Reading a nanobody interface on an ATP synthase subunit

Our starting design is a nanobody that sits across the strands and adjoining loops of a bacterial target, an ATP synthase F1 complex delta/epsilon subunit N-terminal domain-containing protein.

Target sequence: MFGNGKNDSKVESFQLKILSPDKKYFDGEAISVSATNQHGPFDVLAEHTNFFSLLSSGVMVVKTSGGDLPIPMKTGIIKVANHQVIAFVNI

Starting nanobody: QVQLQESGGGLVQAGGSLRLSCAASGSTSGIFLTGWYRQAPGKEREFVAGIFDVGGTLYADSVKGRFTISRDNAKNTVYLQMNSLKPEDTAVYYCAVLYLDDSTNFLDVDPDNFYWGQGTQVTVSS

Computed backbone of the complex, before any changes:
């Protein structure tokens, strides 16, 4: 296929919330979020299917239109459903 | 709203054991995670152990191999079996639940979705 069609694709984003029992670390639109589980590092993108995982200690990295936001965390979980992503860190 | 009643705390010698209980009553539908947390004087509250509605468990590194979380669904009660206790385990232990069911809009979730018990003191002497 010729042309610039694929380069004109909209960057997709999703609603992401990252919180602990005590505070909120992120609440907004994200292009991706990177984390680590028992199988190693992984990324969640806008088209990610429904998903639940325990998270290993490390740094979650949220990619936004304004840049990358590192969020150190010890333990956590992440749940993806219906184009929404929520992570509970330092739980 | 859920009501949480913790019990089982007390004074114990190092190396000893205690079993904490967290009995839930009221609105127990939609509980996604039941967890134990602890706070020692002058320190931030820290996660100890949790059990998910689907049965999985999660432990802080400092308690792995010594503490076991379990659930009795008939009694709506979650237990924390604490073995090989150390003085550094001294803290107020809190039970907490997080609601997150199929009808929950994740964008509306915040720290107020965690519901806390009143806490029970655990003191481990040398």
């Amino acid at each position: 296929m010729f042309g610039n069609g694929k380069n004109d694709s909209k960057v997709e984003s999703f609603q992401l919330k990252i919180l602990s029992p005590d505070k909120k670390y992120f609440d907004g639109e994200a292009i991706s979020v990177s984390a680590t589980n028992q199988h190693g590092p992984f990324d969640v993108l806008a088209e990610h299917t429904n998903f639940f995982s325990l998270l290993s200690s490390g740094v979650m990295v949220v990619k936004t239109s304004g840049g990358d936001l590192p969020i150190p965390m010890k333990t956590g979980i992440i749940k993806v459903a219906n184009h929404q992503v929520i992570a509970f860190v330092n739980i | 709203q859920v009501q949480l009643q913790e019990s089982g705390g007390g004074l114990v010698q190092a190396g000893g054991s205690l079993r904490l209980s967290c009995a839930a009553s009221g609105s127990t539908s939609g509980i996604f995670l039941t967890g134990w947390y602890r706070q020692a004087p002058g320190k931030e509250r820290e996660f100890v152990a949790g059990i998910f509605d689907v049965g999985g468990t999660l432990y802080a590194d400092s308690v792995k191999g010594r503490f076991t979380i379990s659930r009795d669904n008939a009694k709506n009660t979650v237990y924390l079996q604490m073995n090989s206790l150390k003085p550094e385990d001294t803290a107020v232990y809190y039970c907490a639940v997080l609601y997150l069911d199929d009808s929950t809009n994740f964008l509306d979730v915040d720290p107020d979705n965690f519901y806390w018990g009143q806490g029970t003191q655990v003191t481990v002497s040398s």

All structures and binding effects here are computed predictions, with no experimental measurement behind them. Numbering runs sequentially along each chain and follows no antibody scheme.

Binder F32 in CDR1, F47 in the framework, and F52 and L58 in CDR2 cover a hydrophobic patch of target F52, L54, I77 and I91. Notice that both chains have an F52. Framework Y37 and W116 meet target P21, while framework R45 pairs with target D22. CDR3 covers target I86 and F88, and its backbone hydrogen-bonds to target K17 and Q84. Each mutant is compared with the parent sequence, the best design up to that point.

1. Binder F52 rests on target F52, L54 and I77, and binder P111 in CDR3 touches target D22 and K23. What do F52Q and P111I do together? Result: The pair is predicted to be tolerated, with no clear gain, so the parent sequence stays. Glutamine keeps only target F52 and isoleucine only target K23. Binder L33 gains contact with target I91, perhaps offsetting those losses.

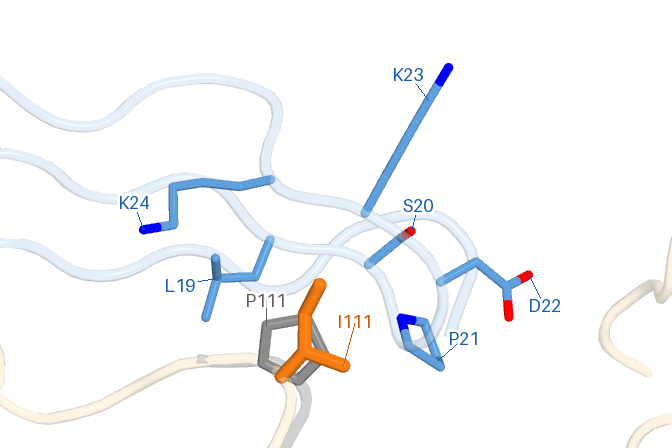
P111I is shown with the old side chain gray, the new one orange and target residues L19 through K24 blue. These views use one predicted model apiece and draw its polar contacts as dashes; the text counts only contacts that most of the models share.

2. Binder L33 in CDR1 just grazes target I91, while binder F114 in CDR3 lies against target P21 and F88. How do L33I and F114L fare? Result: A large predicted loss rules them out. The mutant cannot be placed reliably on the target, so no contacts explain it. Losing the aromatic ring is a plausible cause, but neither mutation is tested alone.

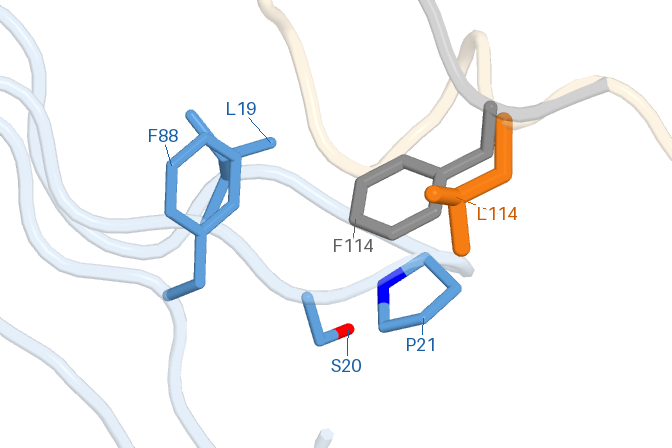
F114L is overlaid on the earlier design's pose, beside target P21 and F88.

3. Binder L58 touches target L54 and I91, and binder P111 meets target D22 and K23. What follows from L58N with P111T? Result: The pair is computed to be favorable and enters the parent sequence. Asparagine contacts target T75 and hydrogen-bonds to the backbone of target I91, while threonine adds target P21. Binder Y37 now bonds to the backbone of target N90, and binder D110 pairs with target K24. These polar links may drive the gain, though this mutant cannot divide the credit.

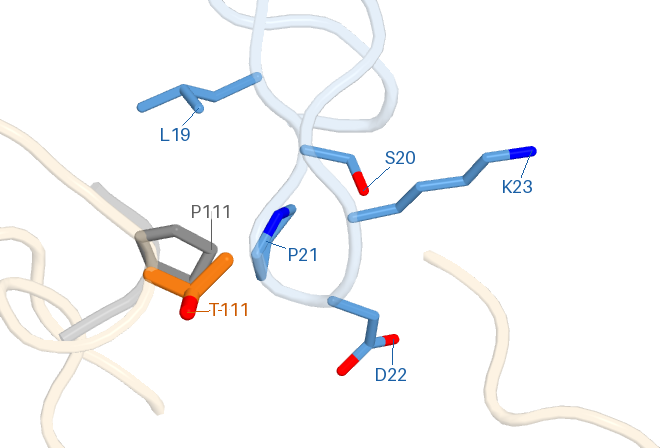
P111T appears beside target P21, D22 and K23.

4. Binder D110 in CDR3 forms a salt bridge with target K24. What happens when D110E lengthens it by one carbon? Result: The modelled interaction gets stronger, and the mutation is kept. Glutamate bridges to both K17 and K24 of the target, and binder D102 pairs with target K79. The extra reach seems to outweigh the nearby like charge of target D27.

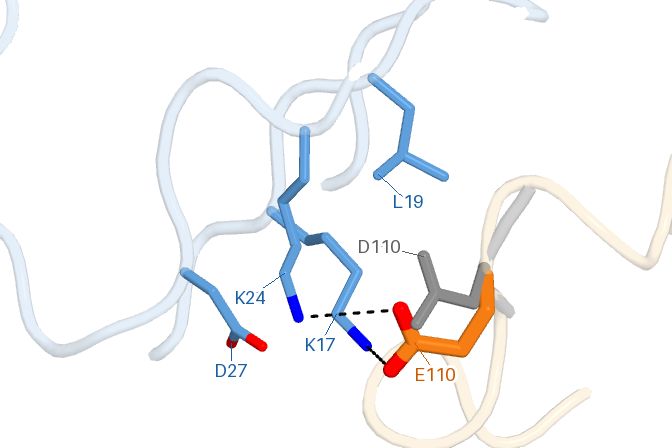
D110E is drawn among target K17, L19, K24 and D27.

5. Binder N58 hydrogen-bonds to the backbone of target I91. What do you expect of N58V? Result: It is predicted to be severely damaging and is dropped. Valine touches target L54, but its side chain cannot hydrogen-bond, and binder Y37 also loses its bond to target N90. The amide apparently helps secure the end of the target chain.

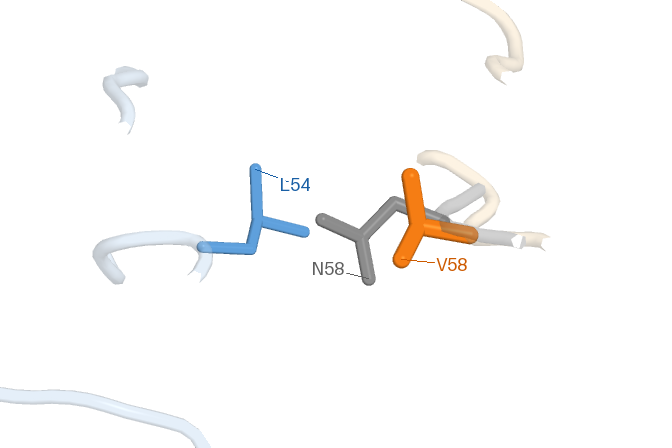
N58V is shown near target L54, with the old binder laid onto the new pose.

6. Binder F52 now lies against target L54, I77 and I91. Where does F52N take us? Result: It is predicted to destabilize the complex greatly, so phenylalanine stays. Asparagine only brushes target F52, and binder F32 loses target F52 and I77. It is probably too short and polar to cover this patch. The longer glutamine is tolerated in mutant 1, although with a second mutation and a different parent sequence.

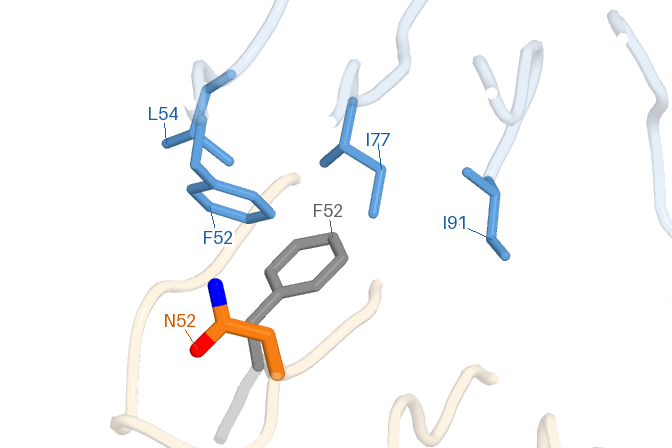
F52N faces target F52, L54, I77 and I91.

7. Binder T111 touches target P21 and K23. What if T111P puts the original residue back? Result: The reversion is predicted to be advantageous and is carried forward. Proline contacts target L19 and K23, and its ring may steady the loop. This suggests that L58N supplies the gain in mutant 3.

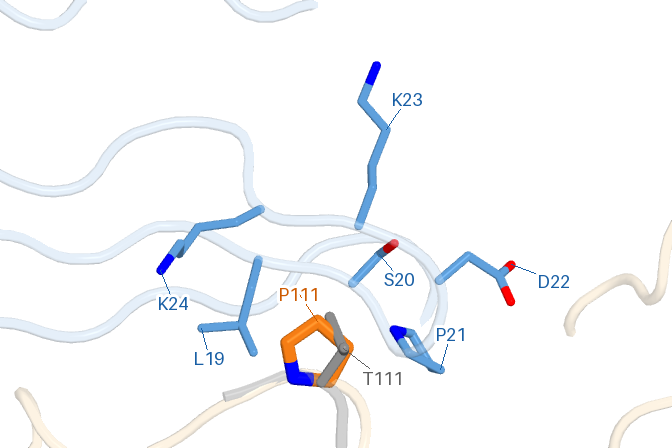
T111P lies alongside target L19 through K24.

8. Binder F106 in CDR3 spreads over target K79, A81, Q84, V85 and I86, with a backbone hydrogen bond to Q84. How does F106L compare? Result: The modelled interaction is essentially unchanged, and the parent sequence stands. Leucine retains the backbone bond and touches target Q84 and I86, so the ring's wider coverage appears dispensable.

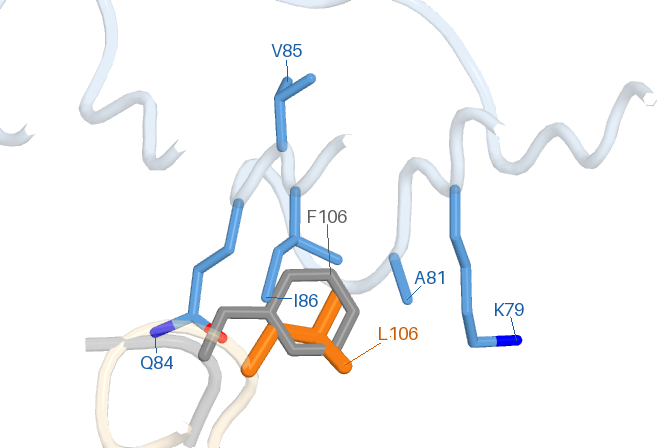
F106L is seen with target K79, A81, Q84, V85 and I86.

9. Binder F106 still covers that patch, while its neighbor L107 touches target Q15 and bonds through its backbone to target K17. What about F106Y with L107G? Result: This is a predicted gain, and both mutations join the parent sequence. Both backbone bonds survive, and tyrosine rests on target Q84, V85 and I86. Binder F32 reaches target K79, binder L100 reaches target I86, and the backbone of binder T104 bonds to target Q84. Glycine may let the loop settle differently, but its effect is not separated from tyrosine's.

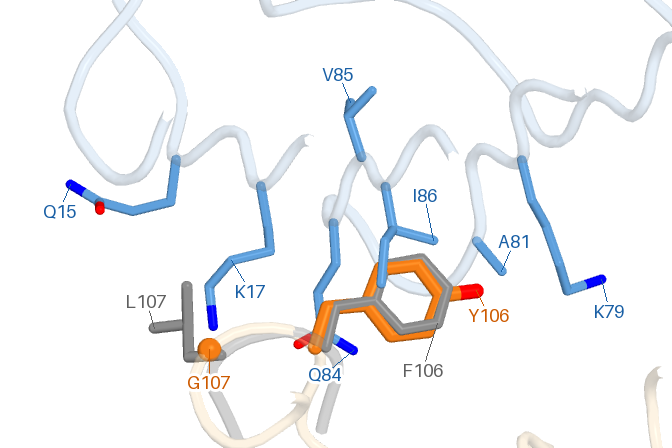
F106Y and L107G appear with target Q15, K17, Q84 and I86.

10. Binder T104 and Y106 both make backbone bonds to target Q84, and the tyrosine also covers target V85 and I86. What comes of T104S with Y106R? Result: The pair is computed to be highly unfavorable and is discarded. No dependable bound arrangement emerges, leaving no contacts to interpret. Repulsion between arginine and target K79 is one guess.

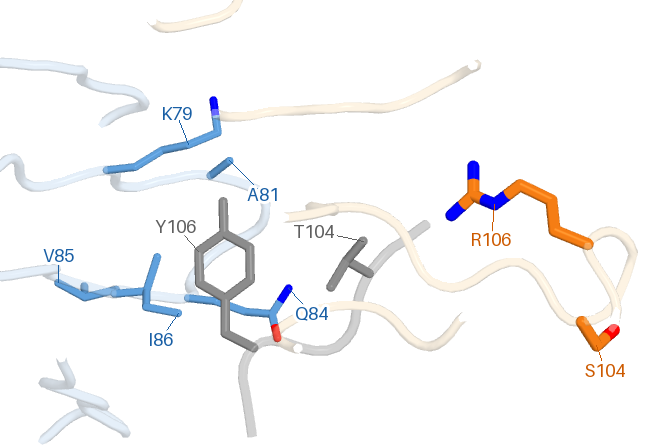
Y106R and T104S are overlaid on the earlier design's pose, near target K79, Q84 and I86.

11. Binder F52 contacts target F52, L54, I77 and I91, and binder Y106 lies along target Q84 to I86. How do F52Y and Y106H perform? Result: The modelled interaction gets much weaker, and neither is kept. The new tyrosine holds most of the patch and bonds to the backbone of target I91, while histidine loses target V85. Binder L100 leaves target I86, and binder T104 loses its backbone bond. Either a costly buried hydroxyl or a loosened CDR3 could be responsible.

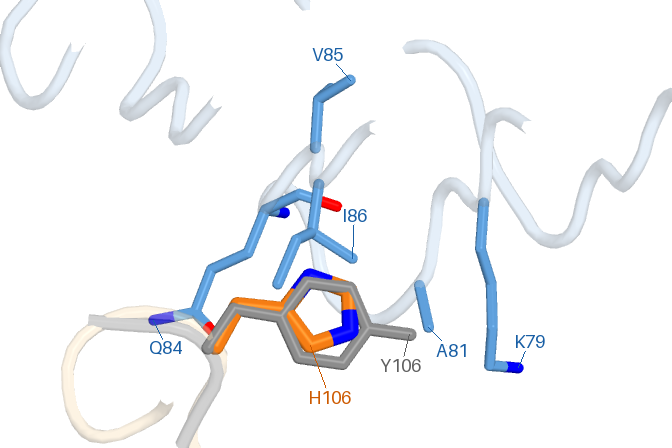
Y106H is drawn against target Q84, V85 and I86.

12. Binder P111 nestles against target L19, D22, K23 and K24. What does a negative charge do here, in P111E? Result: It brings a predicted loss, so proline remains. Glutamate merely skims target L19 through K23, and binder L100 loses target I86 and F88. Proline's shape probably counts for more than a charge near the lysines, and target D22 may repel the acid.

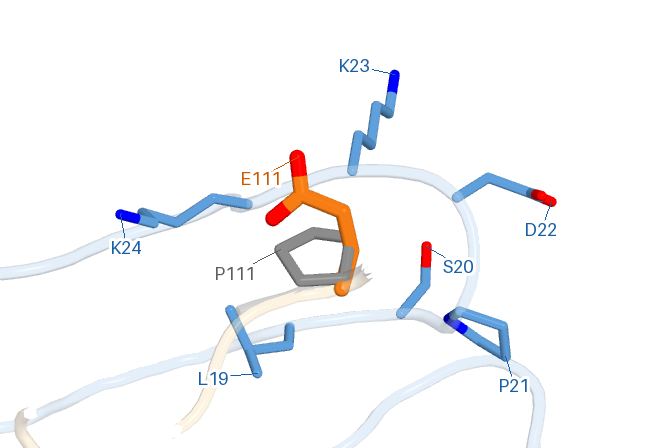
P111E is shown along target L19 through K24.

13. Binder N58 now touches target T75 and I91 and bonds to the backbone of target G76 and I91, while the backbone of binder T104 bonds to target Q84. What of N58T with T104S? Result: Together they are predicted to be very damaging and are set aside. Serine preserves its backbone bond, but threonine finds no lasting contact, and binder Y37 and F47 lose their links to target N90. That points toward position 58, where threonine may lack the amide's reach.

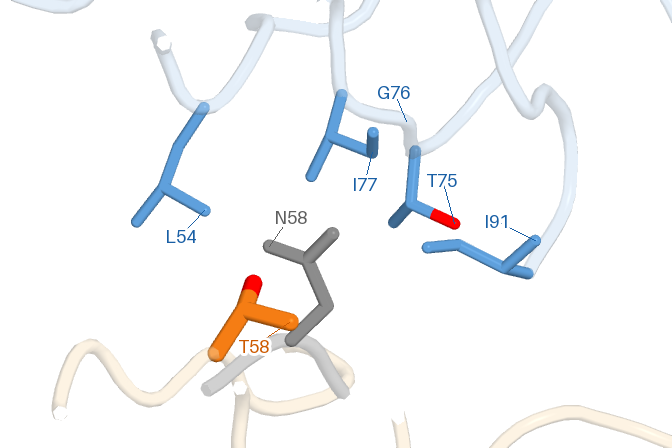
N58T appears with target L54, T75, G76, I77 and I91.

14. Binder L98 in CDR3 leans on target F88. What changes with L98F? Result: The mutation is predicted to be tolerated without clear benefit, and leucine stays. The new ring also meets target F88, as does binder L33, but binder L100 and V109 lose it. Contact seems simply to be redistributed.

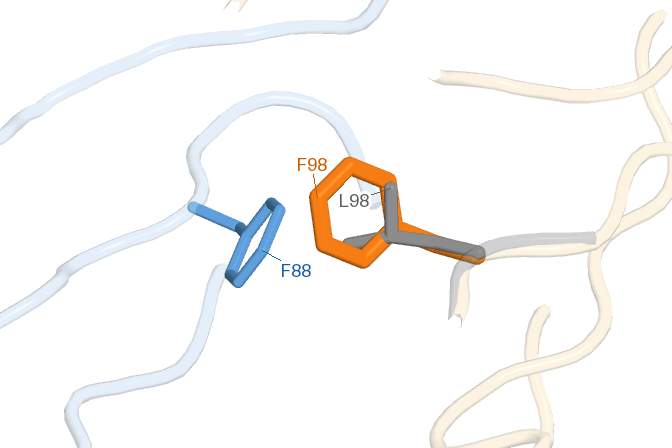
L98F is pictured next to target F88.

15. Binder N58 bonds to the target backbone at G76 and I91, and binder Y106 covers target Q84 to I86. What if N58L and Y106F restore the starting residues? Result: The predicted loss is large, and the parent sequence holds. Phenylalanine regains target K79 and A81. Leucine touches target L54 and I91 without the amide's bonds, and binder Y37 again loses target N90. The resemblance to N58V makes position 58 the likelier cause.

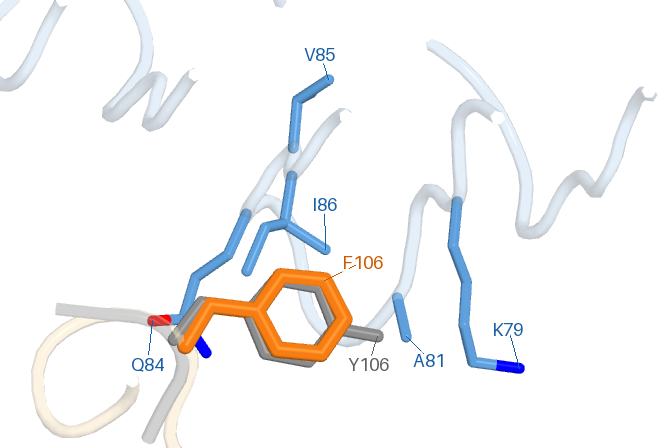
Y106F is displayed with target K79, A81, Q84, V85 and I86.

16. Binder P111 contacts target L19 and D22 through K24. How does a flexible, nonpolar side chain fare there, in P111M? Result: It is computed to be strongly unfavorable and is not adopted. Methionine touches target P21 through K24 but misses L19, and farther away binder F52 and V54 lose target F52. Removing proline's constraint may shift the whole nanobody, though the local contacts hardly explain so large an effect.

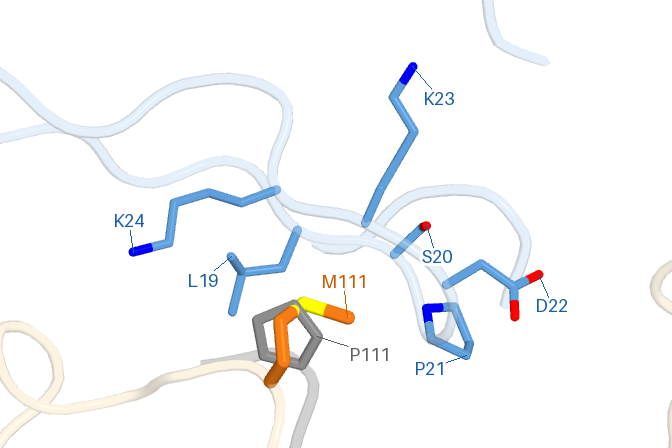
P111M sits beside target L19 through K24.

17. Binder G107 makes a backbone bond to target K17, while binder N113 in CDR3 has no persistent partner on the target. What do you predict for G107F with N113D? Result: The pair is predicted to destabilize the complex sharply and is rejected. Phenylalanine keeps the bond and contacts target Q84, V85 and I86, while aspartate remains unengaged. Binder F32 and L100 lose target K79, and L100 also loses target I86. The ring may crowd the loop, although the added charge could contribute.

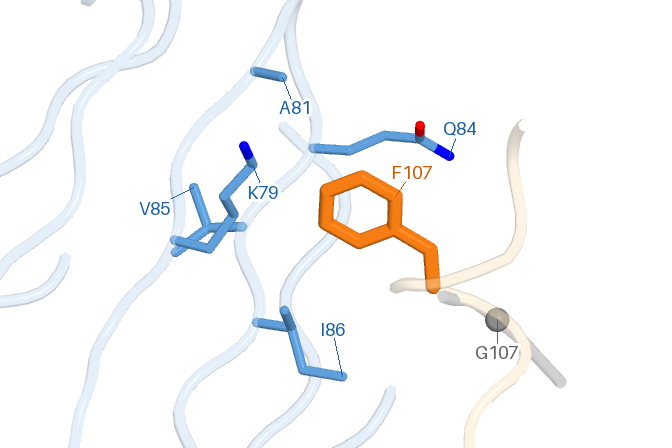
G107F is shown near target K79, Q84, V85 and I86, with the old binder laid onto the new pose.

The best design overall is mutant 9, which differs from the start by L58N, F106Y, L107G and D110E. Its modelled interaction is much stronger than the starting design's, and its interface is predicted with confidence.

Final nanobody: QVQLQESGGGLVQAGGSLRLSCAASGSTSGIFLTGWYRQAPGKEREFVAGIFDVGGTNYADSVKGRFTISRDNAKNTVYLQMNSLKPEDTAVYYCAVLYLDDSTNYGDVEPDNFYWGQGTQVTVSS

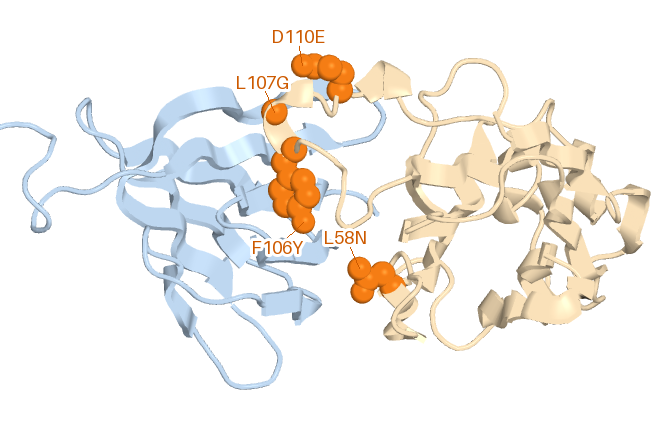
The final complex has the target in pale blue and the binder in pale orange, with side chains that differ from the start as orange spheres.

So what does this target want? The predictions favor asparagine at binder position 58 to bond with the target backbone, phenylalanine at 52 over the hydrophobic patch, glutamate at 110 to reach target K17 and K24, and proline at 111. They also favor binder Y106 and G107 as a pair, in a loop whose backbone engages target Q84 and K17. Nonpolar binder L98, L100, V109 and F114 cover target F88, and framework Y37, R45 and W116, whose importance is untested, hold target P21 and D22.

The predictions argue against valine at binder position 58, asparagine at 52, and glutamate or methionine at 111. With less certainty, because the mutations come in pairs, they also discourage threonine or leucine at 58, tyrosine at 52, arginine or histidine at 106, a bulky ring at 107, and removal of the ring at 114.